The target was a DUF3850 domain-containing protein.

Target sequence: MSNTVHKKILPEYFDLVKKGIKKFELRKDEDDIQVNDFLVLDEWNGKEYTGRYVAEQVVYVLRNASQYGLMEGYCIIGFY

Starting antibody Fv, with VH and VL each numbered sequentially: VH: QVQLQQWGAGLLKPSETLSLTCGVYGESLSRDRWSWVRQPPGKRLEWIGEILNLRFINYHPSLKSRVTISLDMSKNQFSLNLTSVTAADTAVYFCARLDQDGELDDYPWGQGTLVTVSS VL: DIQMTQSPSFVSASVGDRVTITCRASQGIYKYLAWYQQKPGKAPKLVIYAASNLQSGVPSRFSGSGSGTEFTLTISSLQPEDFATYYCQHDGYYTSFGQGTKLEIK

Structure prediction before any mutation:
């Protein structure tokens, strides 16, 4: 069963995800997000939610990669 | 020009399932927001739910337990099912492509289907 | 859930009049607010997107403004074809519509 995880995203990065240019997110691994979950990115401009959102299906999650410079407790979430 | 045409039965009895289909013409279904909206007689438009990114389905919480929206890529169609209808579900139902940031050339709506739930 | 409240609910006006309709959001929505025109028996048509941008094919007498929580739609010189019901809409995670403003000929 897939879950839905919401995260804030700044407008600059929101636009790149919506255009299909940015296909990943670097996040603290606090939600145990898994392949086939949906990552919902709610646009936040620093003061308020703008109302725009995108939803991306998770295709890959990179964990435990401190040997490659990924800080402990963080993950890279790849989506379609 | 993208056009939406919708069809389905317009007269139902209580407890039946409402079933509507929206055909998309002029282009293939896109990653945009493909939505269902209804308008009870004399009342405001009510958003029911949508398919976003061809995979993510989002429903209004008040209808989530009864609504199913689905997509058929081979027919270039998306559909609405609403179970256990009552008189409160009487409305004109529209399909639409919604998105308000101005990226698309147009935001078409279907022609509307009056659905009446009799007693 | 964000609630959209329009005022006034009804406007009675003559051809040539300037008409202003207000929409308020229950919390800030930045600028992503649309205005729709709906005639009886028809689907809504988009007039303004992102608060102030005129949709293609819409006459220049229509304009929109606002940000945050308060938005306006203005028709600078009312024409016979402008008599309709107007709705504001916010397209967020849960989309919401205003209750509508019916614009009638005097």
């Amino acid at each position: 069963m897939s879950n839905t995880v919401h995260k804030k995203i700044l407008p600059e990065y929101f636009d790149l995800v919506k255009k299909g240019i940015k296909k990943f997110e670097l996040r603290k691994d606090e939600d145990d997000i898994q392949v086939n979950d949906f990552l919902v990115l709610d646009e936040w401009n620093g003061k308020e939610y703008t109302g725009r959102y995108v939803a991306e299906q998770v295709v890959y999650v990179l964990r435990n990669a401190s040997q490659y410079g990924l800080m402990e407790g963080y993950c890279i979430i790849g989506f379609y | 020009q993208v056009q939406l045409q919708q069809w389905g039965a317009g007269l139902l009895k209580p407890s039946e399932t409402l079933s509507l289909t929206c055909g998309v013409y002029g282009e293939s279904l896109s990653r945009d927001r493909w939505s269902w909206v209804r308008q009870p007689p004399g009342k405001r438009l009510e958003w029911i739910g949508e398919i976003l990114n061809l995979r993510f389905i989002n429903y209004h919480p008040s209808l989530k337990s009864r609504v199913t929206i689905s997509l058929d890529m081979s027919k270039n169609q998306f559909s609405l099912n609403l179970t256990s209808v009552t008189a409160a579900d009487t409305a004109v139902y529209f399909c639409a492509r919604l998105d308000q940031d101005g990226e698309l050339d147009d935001y078409p709506w279907g022609q509307g289907t009056l659905v009446t739930v009799s007693s | 859930d964000i609630q959209m409240t329009q005022s006034p609910s009804f406007v009675s006006a003559s051809v040539g009049d300037r008409v202003t309709i207000t929409c308020r959001a229950s919390q800030g929505i930045y600028k992503y607010l649309a205005w729709y025109q709906q005639k009886p028996g028809k689907a809504p048509k988009l007039v303004i997107y992102a608060a102030s941008n005129l949709q293609s094919g819409v006459p220049s007498r229509f304009s929109g403004s606002g940000s945050g929580t308060e938005f306006t739609l203005t028709i600078s010189s009312l024409q016979p074809e402008d008599f309709a019901t107007y709705y504001c809409q916010h397209d967020g995670y849960y989309t919401s519509f205003g209750q509508g403003t019916k614009l009638e000929i005097k």

All structures and outcomes described here were computed by a model, and none was measured in an experiment.

The first variant changed Y to D at position 30 of VL, in CDR-L1. The tyrosine had rested against target T50, with its backbone hydrogen-bonded to target E48. The substitution was predicted to boost binding, and the variant became the incumbent, the best design so far and the basis for further changes. VL D30 kept both contacts, although it brought a negative charge near that of target E48, and VL H90 lost its packing against target G51. The aromatic ring was apparently dispensable, but these contacts did not explain the gain.

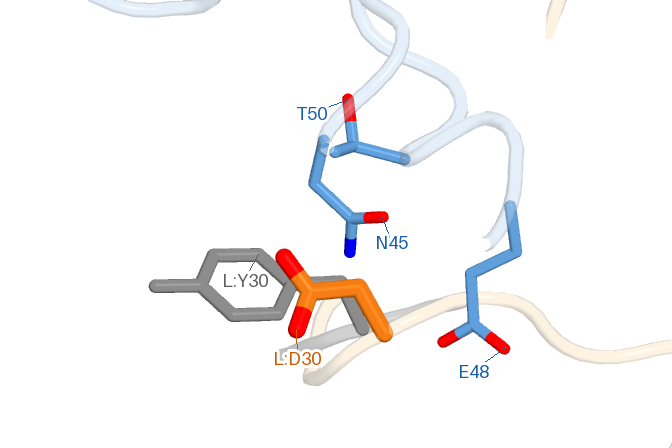
Y to D at VL position 30, with the old side chain in gray, the new one in orange and target N45, E48 and T50 in blue. Each close-up shows one of several predicted models, with close polar atoms joined by dashes; the description keeps to bonds found in a majority of the models.

The second variant altered two acidic VH residues: E to D at position 50, in CDR-H2, and D to L at position 99, in CDR-H3. VH E50 had formed a hydrogen bond with target Y53, while VH D99 had only grazed target K18. This pair scored far below the incumbent and was dropped. The model could not place the antibody on the target with confidence. Aspartate, one methylene shorter than glutamate, may have failed to reach target Y53, but the loss of charge near target K18 could also have mattered.

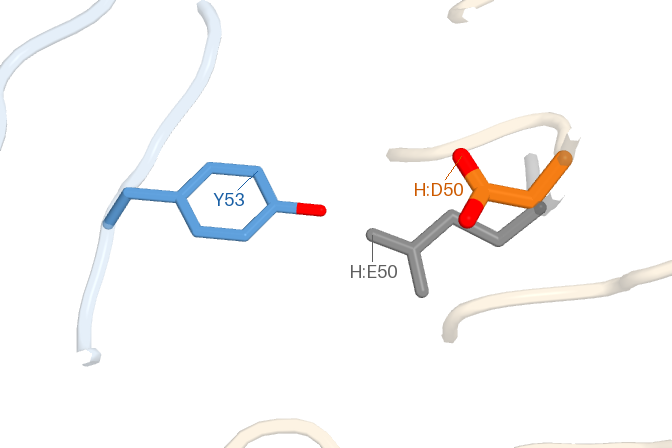
E to D at VH position 50, shown with target Y53.

Next came L to F at position 52 and F to V at position 56 of VH, together with Y to F at position 32 and G to Y at position 92 of VL. In CDR-H2, L52 had covered target Y53, V54 and A55, and F56 had lain across target T4, F38, V40, Y53 and A55. VL Y32 had leaned on target T50 and R52, and VL G92, in CDR-L3, had brushed target G51 and Y53. Predicted affinity was much lower, so the incumbent stayed. No reliable binding geometry emerged. Enlarging one CDR-H2 side chain while shrinking the other plausibly spoiled their fit to the target's strands, though the VL substitutions could equally have been responsible.

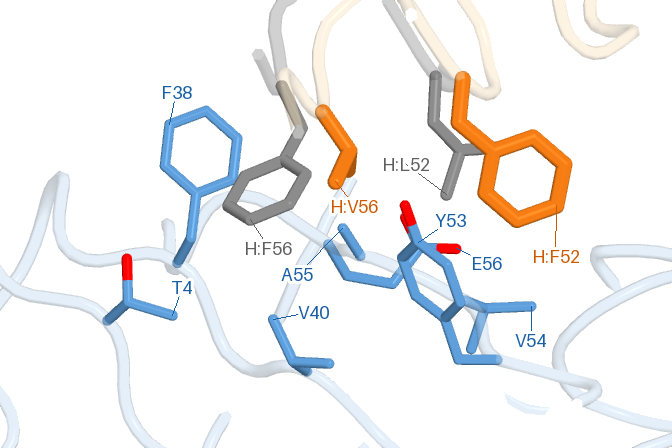
F to V at VH position 56 and L to F at VH position 52, laid onto the earlier design's pose beside target T4, F38, V40 and Y53 to E56.

The fourth variant combined F to Y at position 56 of VH with three substitutions in CDR-L1 of VL: I to V at position 29, D to G at position 30 and Y to F at position 32. VH F56 had occupied the patch around target F38 and V40. In VL, I29 had skimmed target E48, Y49 and T50, D30 had contacted target E48 and T50, and Y32 had met target T50 and R52. The predicted effect was strongly negative, and nothing was kept. VH Y56 touched the same residues as before, but VL G30 had no stable contact, VL V29 only grazed target T50 and VL F32 retained only target R52. VH D101 also stopped packing against target R52. A loosened CDR-L1 was one likely cause, although a cost from the new hydroxyl on VH Y56 could not be excluded.

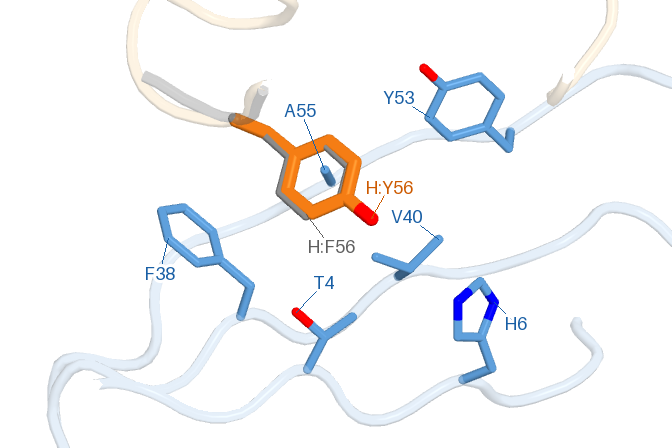
F to Y at VH position 56, among target T4, H6, F38, V40, Y53 and A55.

The fifth variant paired I to V at position 57 of VH, in CDR-H2, with D to P at position 91 of VL, in CDR-L3. The isoleucine had made no lasting contact, and the aspartate had just reached target G51. The modelled interaction got stronger, and both substitutions were carried forward. The new residues engaged the target no more than the old ones, but VH N58 gained a hydrogen bond to target Y53. The benefit was probably indirect: proline may have stiffened its loop, or valine may have let its neighbor shift.

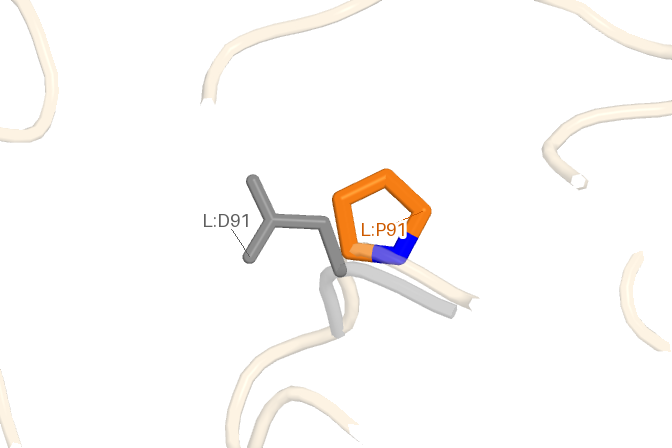
D to P at VL position 91, with no target residue close enough to be drawn.

The sixth variant changed N to D at position 58 of VH, the CDR-H2 asparagine that had bonded to target Y53. This was predicted to diminish binding and was discarded. VH D58 held no steady contact, and VH F56 lost its packing against target Y53, while VH Q100 came to lie against that tyrosine. An amide can donate a hydrogen bond and a carboxylate cannot, so the site may have needed a donor, or simply an uncharged group.

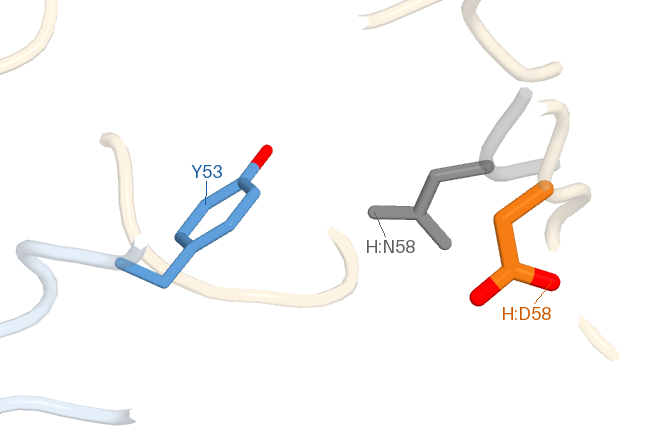
N to D at VH position 58, shown with target Y53.

In the seventh variant, L to I at position 52 of VH accompanied G to P at position 28 of VL, in CDR-L1. The leucine had spanned target Y53, V54 and A55, whereas the glycine had lightly touched target E48 and Y49. Predicted affinity was lower, and neither was retained. VL P28 packed against target E48, but VH I52 reached only target Y53. In addition, VH R55 lost its hydrogen bond to target Q57, and VH F56 came off target Y53. Isoleucine branches closer to the backbone than leucine, which may have unsettled CDR-H2, though the proline's share was unknown.

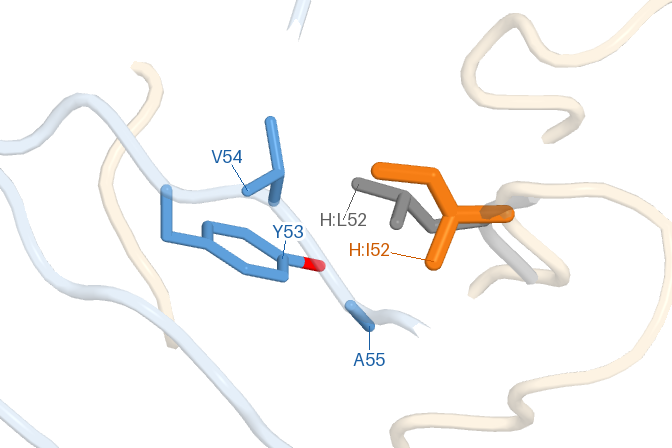
L to I at VH position 52, beside target Y53, V54 and A55.

The eighth variant changed D to E at position 99 of VH. In the incumbent of that time, this aspartate formed a salt bridge with target K18. Predicted binding was essentially unchanged, and the incumbent stood. VH E99 kept the charge but found no stable partner on the target, which suggested that this particular salt bridge contributed little.

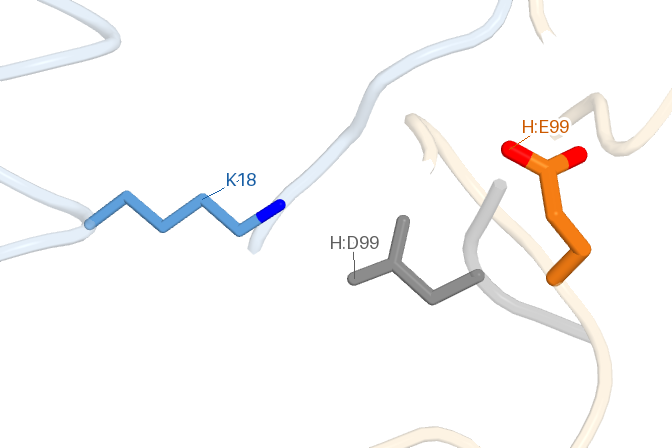
D to E at VH position 99, shown with target K18.

The adjacent CDR-H3 substitution, L to F at position 98 of VH, replaced a residue with no persistent target contact. The variant scored about level with the incumbent and was not adopted. The phenylalanine likewise stayed off the target. VH Q100 gained a hydrogen bond to the backbone of target G51 while VH L52 lost its packing against target V54, and these shifts may have offset each other.

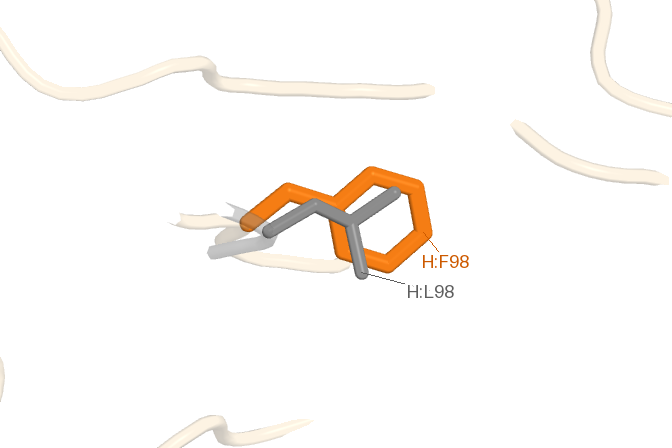
L to F at VH position 98, with no target residue near enough to appear.

The tenth variant made two VL substitutions, D to S at position 30 and G to L at position 92. The aspartate had contacted target E48 and T50, and the glycine had sat at the fringe of target G51 and Y53. The modelled interaction became much weaker, and the pair was rejected. The complex was too uncertain for contacts to be read. Glycine fits tight spaces and unusual backbone angles, so leucine may have distorted CDR-L3, but its effect could not be separated from that of the serine.

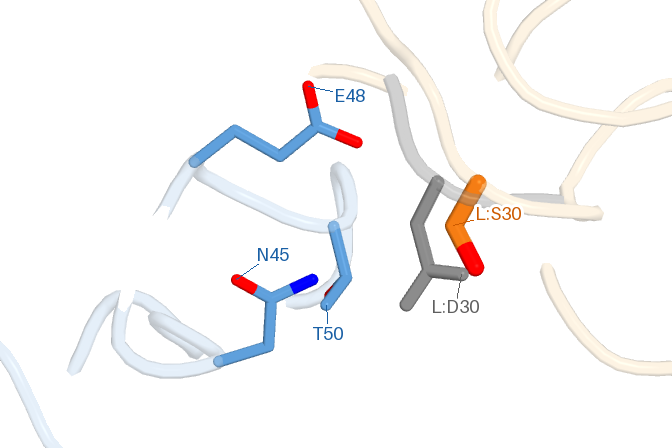
D to S at VL position 30, shown with target N45, E48 and T50.

The eleventh variant changed N to P at position 53, F to Y at position 56 and N to E at position 58 of VH, plus G to A at position 92 of VL. VH N53 had hydrogen-bonded to target E56 and the backbone of target A55. VH F56 had covered the patch around target F38, VH N58 had bonded to target Y53, and VL G92 had grazed target G51 and Y53. The combination was predicted to diminish binding sharply and was set aside. Again the model found no dependable arrangement. Replacing both hydrogen-bonding asparagines of CDR-H2 was a plausible cause, although no single substitution could be blamed.

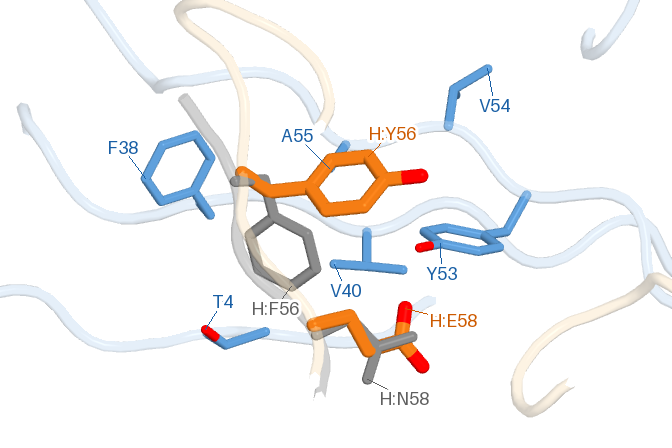
F to Y at VH position 56 and N to E at VH position 58, laid onto the earlier design's pose with target T4, F38, V40, Y53, V54 and A55.

The twelfth variant changed T to W at position 95 of VL, a CDR-L3 site without steady target contact. The predicted effect was neutral, leaving the incumbent in place. Tryptophan did not engage the target either, so its bulk was presumably accommodated outside the interface.

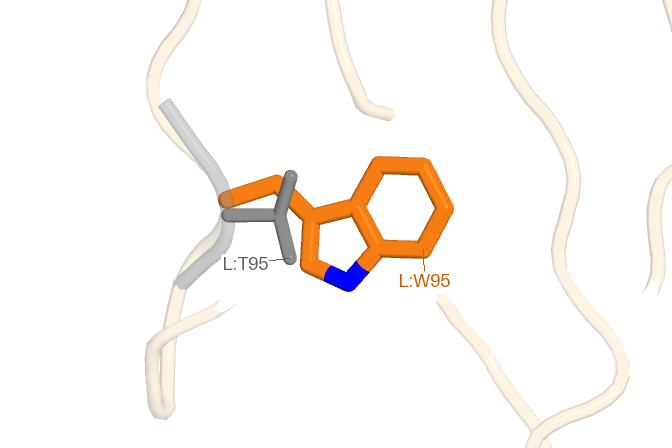
T to W at VL position 95, with no target residue within drawing range.

The thirteenth variant joined L to F at position 29 of VH, in CDR-H1, to three substitutions already seen: L to F at position 98 and D to E at position 99 of VH, and T to W at position 95 of VL. Of the old residues, only VH D99 had held the target, through its salt bridge to K18. The variant scored above the incumbent and replaced it, carrying all four forward. None of the new side chains made a stable target contact. Instead, VH D32 gained a salt bridge to target K18, VH R31 lost its bridge to target E56, and VH D101 lost both its bridge and its packing with target R52. The loops had perhaps rearranged around the lysine. Since three substitutions had been neutral alone, either VH F29 or the combination could have been responsible.

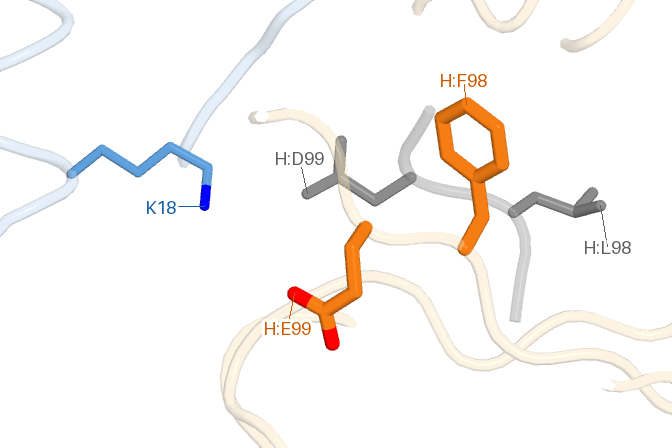
D to E at VH position 99 and L to F at VH position 98, shown with target K18.

The fourteenth variant changed D to Q at position 101 of VH, in CDR-H3, where the aspartate had formed a salt bridge with target K18. Predicted affinity was far lower, and the aspartate stayed. VH Q101 merely lay against the lysine, and VH D32 lost its own bridge to it, although VH R31 regained its bridge to target E56. This single substitution suggested that charge pairing at target K18 mattered greatly and that a neutral amide could not stand in.

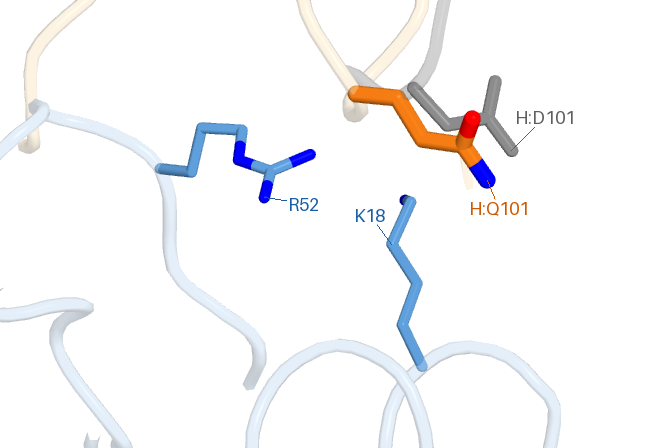
D to Q at VH position 101, shown with target K18 and R52.

The fifteenth variant changed D to E at position 30 of VL. The aspartate had rested on target T50 and bonded through its backbone to target E48, despite their like charges. The predicted effect was negative, so the incumbent remained. VL E30 gave up those contacts for a hydrogen bond to target N45. With the charge unchanged, the extra length was the likely problem.

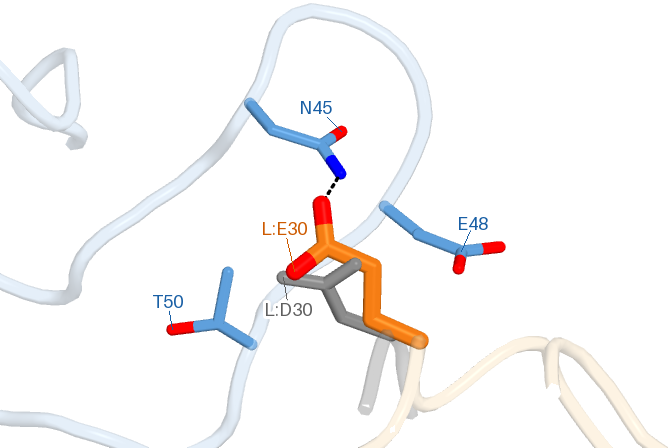
D to E at VL position 30, shown with target N45, E48 and T50.

The best design overall was the thirteenth variant, which had a confidently modelled interface and far higher predicted affinity than the start. It carried F29, V57, F98 and E99 in VH, and D30, P91 and W95 in VL.

Its sequence: VH: QVQLQQWGAGLLKPSETLSLTCGVYGESFSRDRWSWVRQPPGKRLEWIGEILNLRFVNYHPSLKSRVTISLDMSKNQFSLNLTSVTAADTAVYFCARFEQDGELDDYPWGQGTLVTVSS VL: DIQMTQSPSFVSASVGDRVTITCRASQGIDKYLAWYQQKPGKAPKLVIYAASNLQSGVPSRFSGSGSGTEFTLTISSLQPEDFATYYCQHPGYYWSFGQGTKLEIK

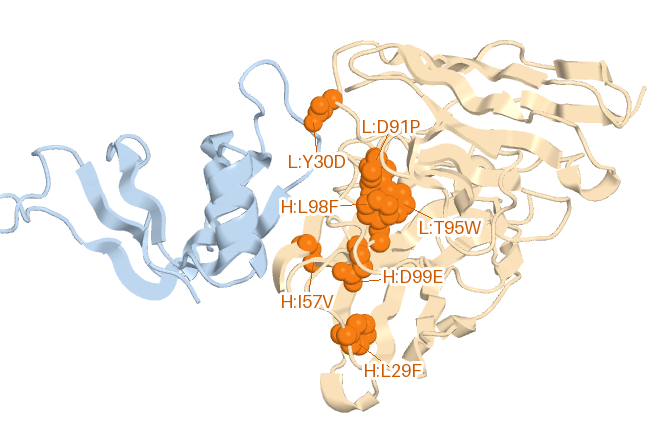
The whole final complex, with the target in pale blue, the binder in pale orange and side chains that differ from the start as orange spheres.

Taken together, the predictions favored a binder that covered the target's strands with closely fitting hydrophobic side chains, leucine at VH 52 and phenylalanine at VH 56. Target Y53 was a hub, hydrogen-bonded by VH E50 and the neutral amide of VH N58 and flanked by VH R33 and VL Y93. Nearby, VH N53 bonded to target A55 and E56, and VH R55 to target Q57. At target K18 the predictions favored acidic partners, VH D101 together with VH D32. Along the target loop from E48 to R52, they preferred aspartate to tyrosine or glutamate at VL 30, with VL Y32 and VH Q100 packing alongside. The preferences at VH 58, VH 101 and VL 30 rested on single substitutions, and the others only on contacts or grouped changes.

The predictions argued against neutralizing VH D101, putting an acid at VH 58 or lengthening VL D30. Less certainly, they argued against reshaping the contact residues of CDR-H2 or adding a side chain at VL G92. They favored keeping that core intact while varying the supporting loop positions, where combined substitutions improved modelled binding with little or no target contact of their own.